The surface this nanobody covered on its target, a PqqD family protein from Sporolactobacillus, ran from a strand across a short loop onto neighbouring helices. All structures and effects on binding described here were computed, not measured.

Target sequence: METYYIRKKDRDTVEVEDEDSLMIIDTDVSTVTRLNGTGSQCWALLKERQSSESLARSLLTEQKQVTGDNELSRLSSDIQIFLDEMVHCGLIENEG

Starting nanobody: QVQLQESGGGSVQAGGSLTLSCAASGYFYYPVAMGWFRQAPGKENEGVAAINTLSGSTTYADSVKGRFTISRDNAKDTVYLRMNSLKPEDTAIYYCASSVQPVSGFDGYRYWGQGTQVTVSS

A model of the two together, with the target as the first chain:
Amino acid sequence: METYYIRKKDRDTVEVEDEDSLMIIDTDVSTVTRLNGTGSQCWALLKERQSSESLARSLLTEQKQVTGDNELSRLSSDIQIFLDEMVHCGLIENEG
Amino acid sequence: QVQLQESGGGSVQAGGSLTLSCAASGYFYYPVAMGWFRQAPGKENEGVAAINTLSGSTTYADSVKGRFTISRDNAKDTVYLRMNSLKPEDTAIYYCASSVQPVSGFDGYRYWGQGTQVTVSS
Repeated sequence: METYYIRKKDRDTVEVEDEDSLMIIDTDVSTVTRLNGTGSQCWALLKERQSSESLARSLLTEQKQVTGDNELSRLSSDIQIFLDEMVHCGLIENEG
Repeated sequence: QVQLQESGGGSVQAGGSLTLSCAASGYFYYPVAMGWFRQAPGKENEGVAAINTLSGSTTYADSVKGRFTISRDNAKDTVYLRMNSLKPEDTAIYYCASSVQPVSGFDGYRYWGQGTQVTVSS
């Protein structure tokens, strides 16, 4: 059973774009999270419910890197670590 | 996740100098804080120096103030620890650590390097 995640809807956040990064400022708790391009792509997709696998598939499609099950599994594992940290940061929530 | 790679450790005589470096690379994040910690044999891990990578603000342990300087490469997520006037009690494994969230002092660092040995002989 896959675990799904989505942006917390009750947070007051400000996004600041730079050439190579996205800063997400949570004004409720005065925190800053700085994402690279890959992280910001995931953040954009998290407007809708996502799993580590669905994010991995979306990223591979966007980068036109169609690879076998090993590359998808590896990227999904990396994305799961990203999702866990975003939950810890209070920016997304586990939707079950 | 953030990966950290330390380098620059080694052996020096007391009074000598060393510079450690730590390169950070992230799959999804840029760190917003980086720091150096150390663990001497039989002692607990202690914070040495930290830098906020957005503001440039620094924090130092009292035991190294005036002798150690943390700095950051503006173009890369690399931090340095310049250690001058080294003493035998500075002998330790030095670890680079980082956070993707703002931290207070030396608490809240979640990503750690493998460590680099610094040995100061009298």

Numbering is sequential along each chain, not by an antibody scheme. Residues belong to the binder unless assigned to the target. Each design was built on, and compared with, the best so far, called the baseline.

The first design combined Y29F and Y30P in CDR1. Y29 lay against target T33, L35, F82, E85 and M86, while Y30 paired its backbone with that of target R34. Predicted affinity was severely compromised. No reliable binding arrangement emerged, possibly because proline lacks the amide hydrogen used in backbone pairing.

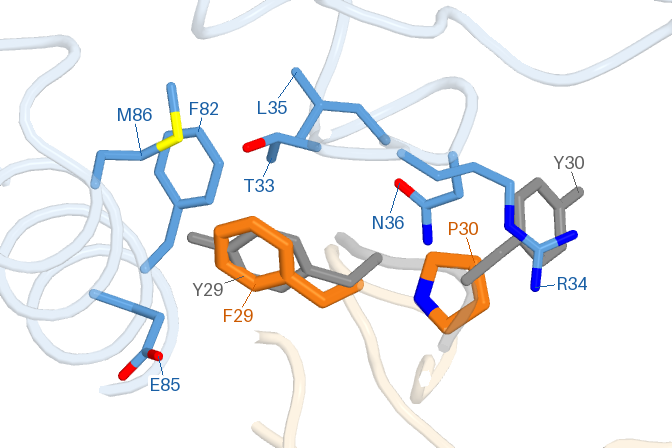
Y29F and Y30P near target R34 and F82, with old side chains gray, new ones orange and target residues blue. Throughout, dashed lines are the polar contacts of just the one model drawn; the text goes by what most predictions agree on, which may be fewer bonds.

Next came Y29F alone, removing the hydroxyl from a tyrosine that hydrogen-bonded to the backbone of target F82. Predicted binding improved, and this became the baseline. F29 lost that bond but kept all its packing, suggesting that this largely hydrophobic site preferred a plain ring. The result also implicated Y30P in the previous loss.

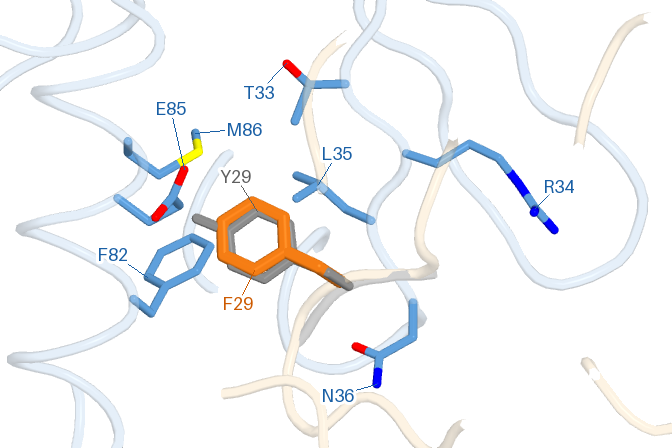
Y29F among target T33, L35, F82, E85 and M86.

Y27Q in CDR1 was paired with P102E in CDR3. Y27 hydrogen-bonded to target N36 and D78, and P102 rested on target T31. The variant was predicted to bind better, and both mutations were kept. Q27 preserved the tyrosine's contacts, E102 grazed target V32, and Q101 gained a hydrogen bond to the backbone of target C89. Neither mutation could be credited separately.

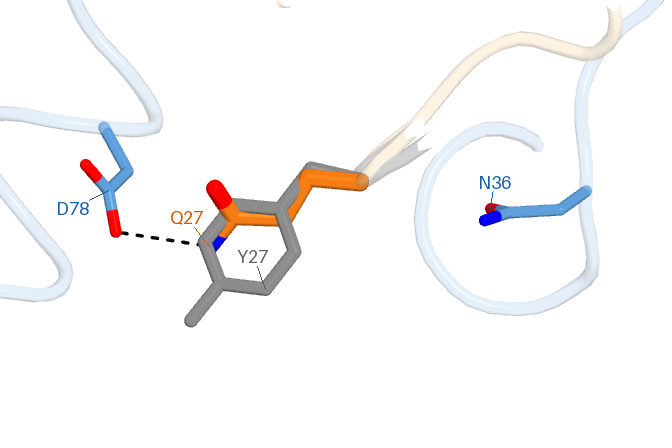
Y27Q beside target N36 and D78.

G105S changed a CDR3 glycine that had no lasting contact with the target. Predicted affinity was essentially unaltered, so the baseline stood. Serine found no partner either, which probably explained the indifference.

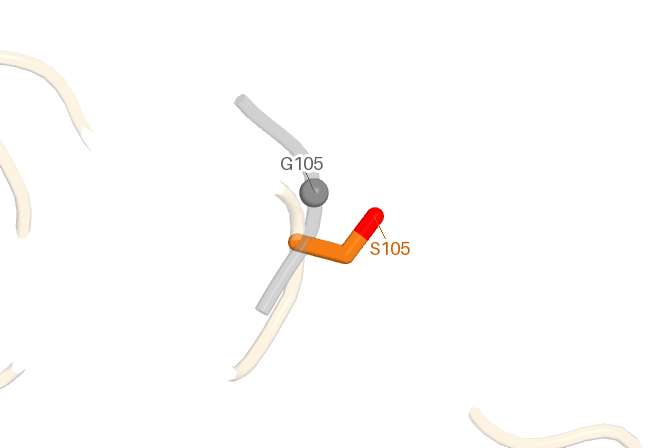
G105S, with no target residue close enough to draw.

E102Q removed the charge from the glutamate that brushed target V32. Modelled binding held about level, and E102 stayed. Glutamine sat more fully against that valine, apparently to little benefit.

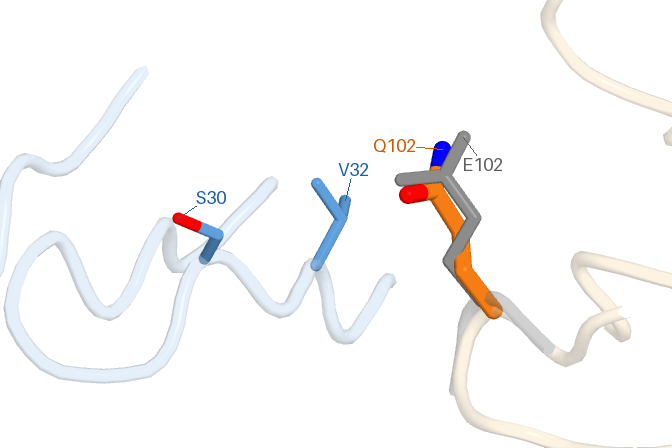
E102Q near target S30 and V32.

Y30M, L54V and R101Q arrived together. Besides its backbone pairing, Y30 touched target D20, S21 and R34 through N36. L54 in CDR2 leaned on target R34, and Q101 hydrogen-bonded to target T33 and C89. This design was expected to bind better and became the baseline.

M30 kept the backbone pairing with fewer side contacts, V54 reached target M23, and R101 traded its hydrogen bonds for a salt bridge to target E85 and packing against target H88. Binder P31 and D77 gained a backbone hydrogen bond and a salt bridge, respectively, to target R34, while Y111 left target E85. Better charge pairing plausibly helped, though no mutation was isolated.

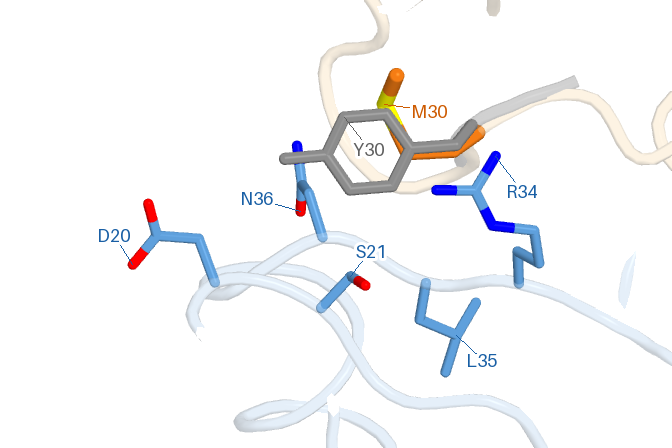
Y30M beside target D20, S21, R34, L35 and N36.

Q27Y, V54L and R101Q then restored three starting residues. Q27 had bonded to target N36 and D78, V54 touched target M23 and R34, and R101 paired with target E85. Predicted affinity fell, and the reversions were discarded. Position 27 lost its hydrogen bonds, and the salt bridges from R101 and D77 disappeared. The bonds regained by Q101 and Y111 apparently did not compensate.

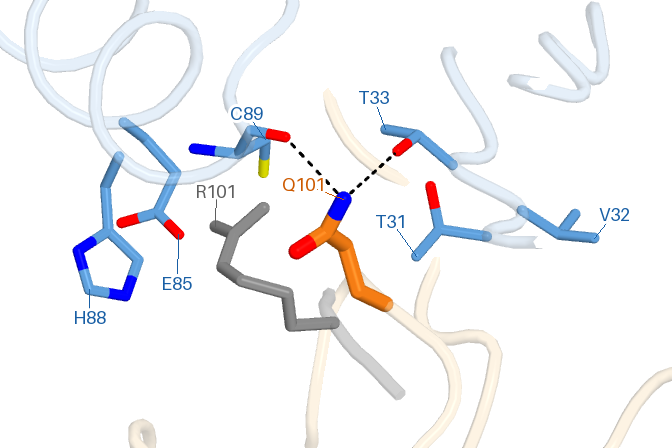
R101Q near target T33, E85, H88 and C89.

F28M replaced a ring nestled among target T38, G39, C42, D78, I79 and F82, all on helices. Computed binding barely moved, and F28 was retained. Methionine kept the backbone bond to target N36 and most of the packing, although Q27 lost its hydrogen bond to target D78. A flexible hydrophobic chain seemed an adequate substitute.

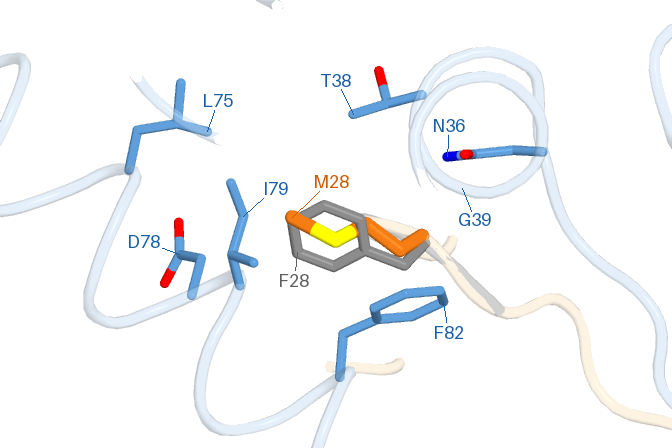
F28M among target T38, G39, D78, I79 and F82.

F28K put a positive charge where the ring had packed between those helices. The variant was predicted to be far less able to bind and was dropped. Lysine formed a salt bridge with target D78 but lost target T38, C42 and I79, and Q27 let go of that same aspartate. The new ion pair probably could not repay the cost of partly burying a charge.

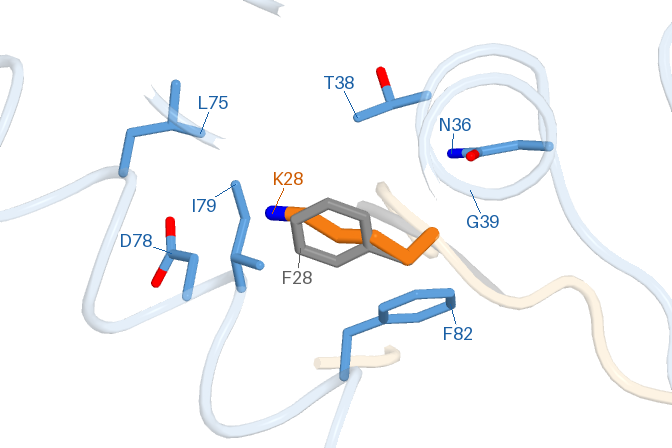
F28K among target T38, G39, D78, I79 and F82.

F28V, F29I and R101L replaced both rings touching target F82 and the arginine paired with target E85. Predicted affinity dropped sharply, leaving the baseline in place. The binder could not be placed with confidence, so contacts offered no explanation, though shorter branched side chains may have filled the rings' sites poorly.

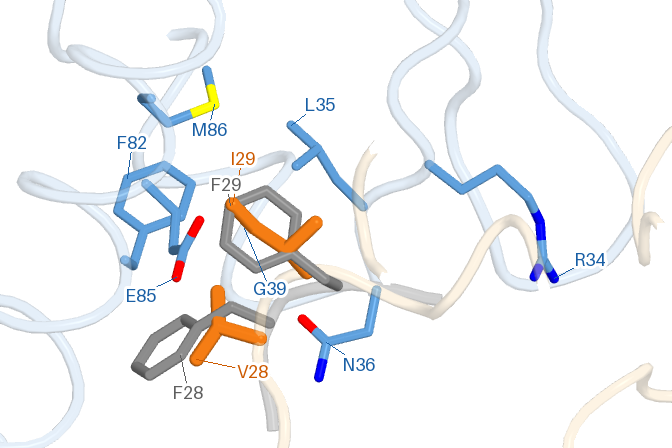
F28V and F29I near target L35, G39, F82 and M86.

F28Q exchanged the ring between the helices for a neutral amide. Modelled binding roughly held, and F28 again stayed. Glutamine kept the backbone bond to target N36 and packed against target T38, G39 and F82, while framework K76 gained a salt bridge to target D18. Polarity alone thus seemed tolerable, pointing to charge as lysine's problem.

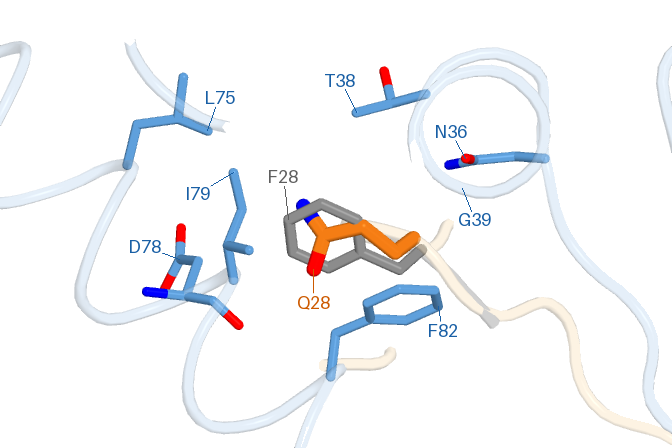
F28Q near target N36, T38, G39 and F82.

P31Q altered the CDR1 proline whose backbone hydrogen-bonded to target R34. The binder was expected to be much less able to bind, and proline remained. No dependable complex was obtained. Proline's rigidity may have held the loop in shape against the target strand.

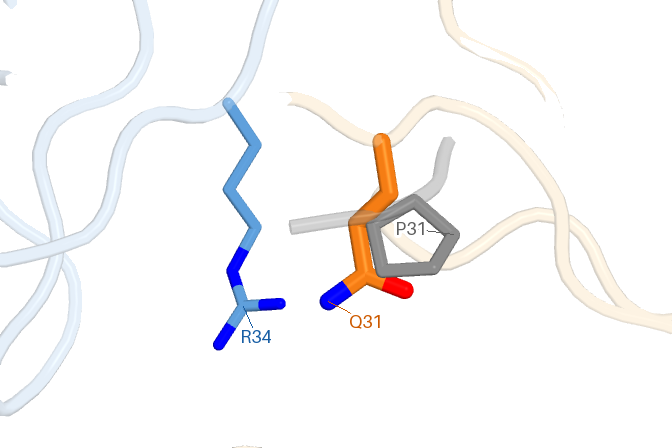
P31Q beside target R34.

F29P and R110F changed the ring lying against target L35, F82 and M86 and a CDR3 arginine that only skimmed target E85. Predicted affinity was heavily compromised, and neither was kept. The binder's placement was uncertain, but proline would have removed the ring and could have distorted the loop.

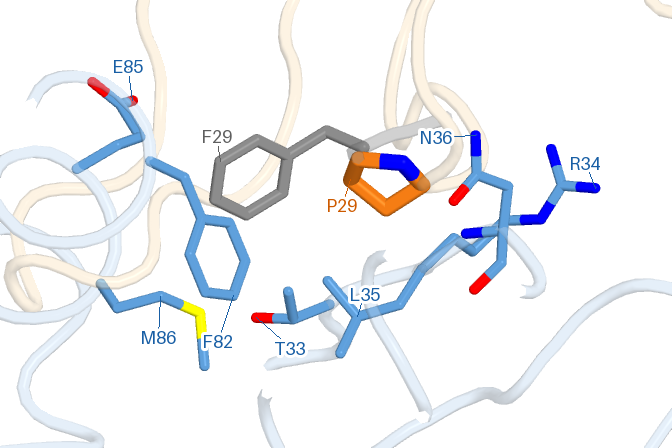
F29P laid onto the baseline's pose, near target L35, F82 and M86.

G26R and F29R introduced two arginines into CDR1. The G26 backbone had bonded to target N36, and F29 had spanned strand and helix. Computed binding worsened greatly, so the baseline stood. R26 touched target N36 without the bond, and R29 retained only target F82. A charge likely suited that hydrophobic site poorly, though either mutation could have contributed.

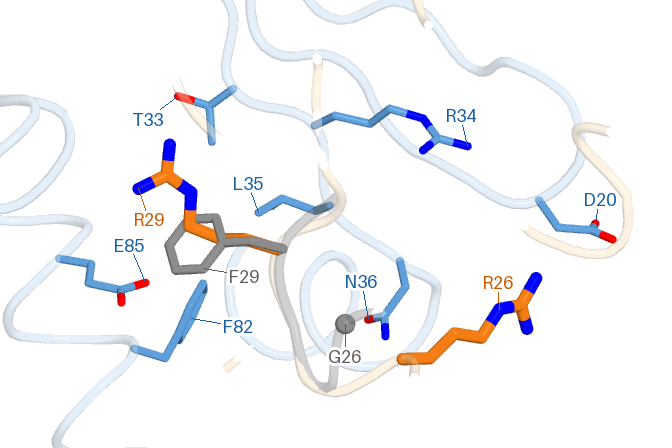
F29R and G26R near target L35, N36 and F82.

G26S and F28S placed serines at the glycine bonded to target N36 and the ring between the helices. This variant was predicted to bind far more weakly and was set aside. S26 lost the hydrogen bond, S28 packed only against target F82, and Q27 parted from target D78. Serine was perhaps too small at 28, and losing glycine's flexibility may also have mattered.

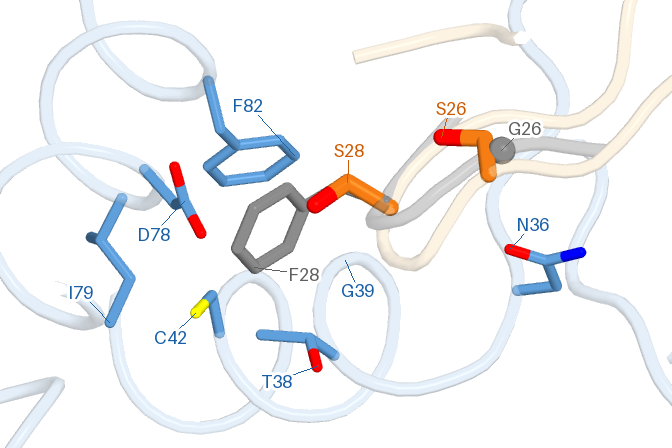
F28S and G26S near target N36, D78 and F82.

V100I enlarged a CDR3 valine resting on target E85. Predicted affinity improved, and the mutation joined the baseline. Isoleucine touched the same glutamate, so the contacts did not explain the gain, although its extra carbon may have given a closer fit.

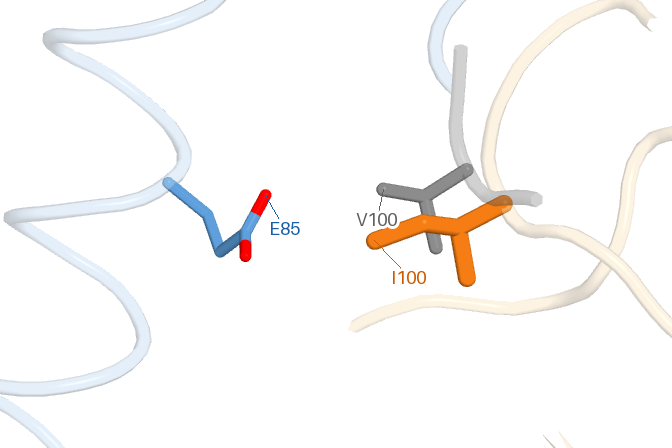
V100I beside target E85.

S55K in CDR2 was combined with G105S, both at positions lacking a persistent target contact. Modelled binding stayed about the same, and neither was adopted. The new side chains likewise made no lasting contact, presumably lying too far away.

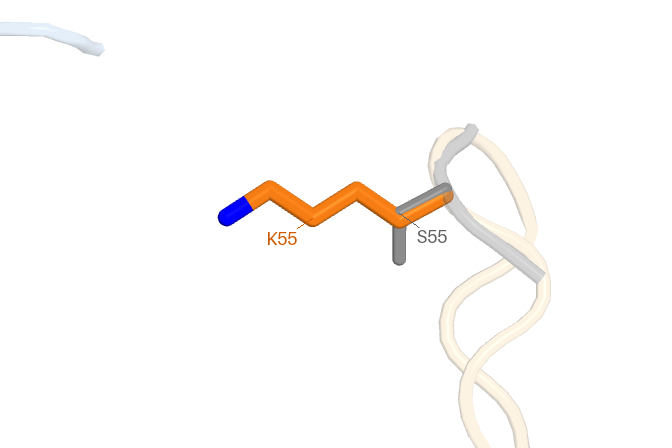
S55K, with no target residue close enough to draw.

The best design overall carried Y27Q, Y29F, Y30M, L54V, V100I, Q101R and P102E. It had a confidently modelled interface and was predicted to bind far better than the start.

Final sequence: QVQLQESGGGSVQAGGSLTLSCAASGQFFMPVAMGWFRQAPGKENEGVAAINTVSGSTTYADSVKGRFTISRDNAKDTVYLRMNSLKPEDTAIYYCASSIREVSGFDGYRYWGQGTQVTVSS

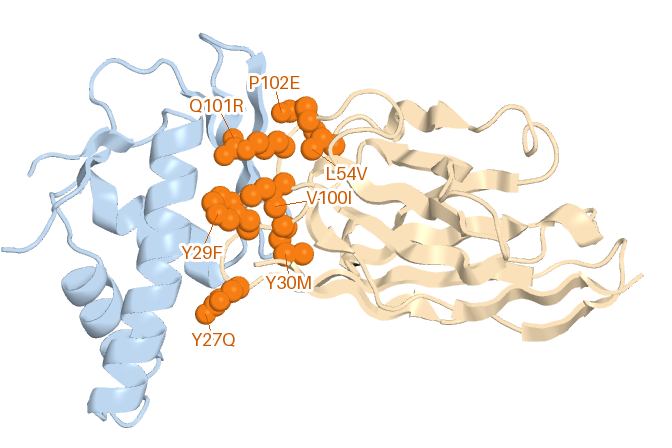
The final complex, with the target pale blue, the binder pale orange and side chains that differ from the start as orange spheres.

The predictions favored an interface carried by CDR1, with its backbone hydrogen-bonded to target R34 and N36. Position 29 did best with phenylalanine against target L35, F82 and M86. Position 28 suited a sizeable uncharged side chain, with phenylalanine, methionine and glutamine about equal. Near target E85, the predictions favored isoleucine at 100 and arginine at 101, although R101, like Q27, M30, V54 and E102, gained its place only in combination. Substitutions at 55 and 105 offered little. The clearest things to avoid were lysine at 28, proline at 30 and glutamine in place of P31. Designs that replaced G26 or removed the ring at 29 were also strongly disfavored, though always alongside other mutations.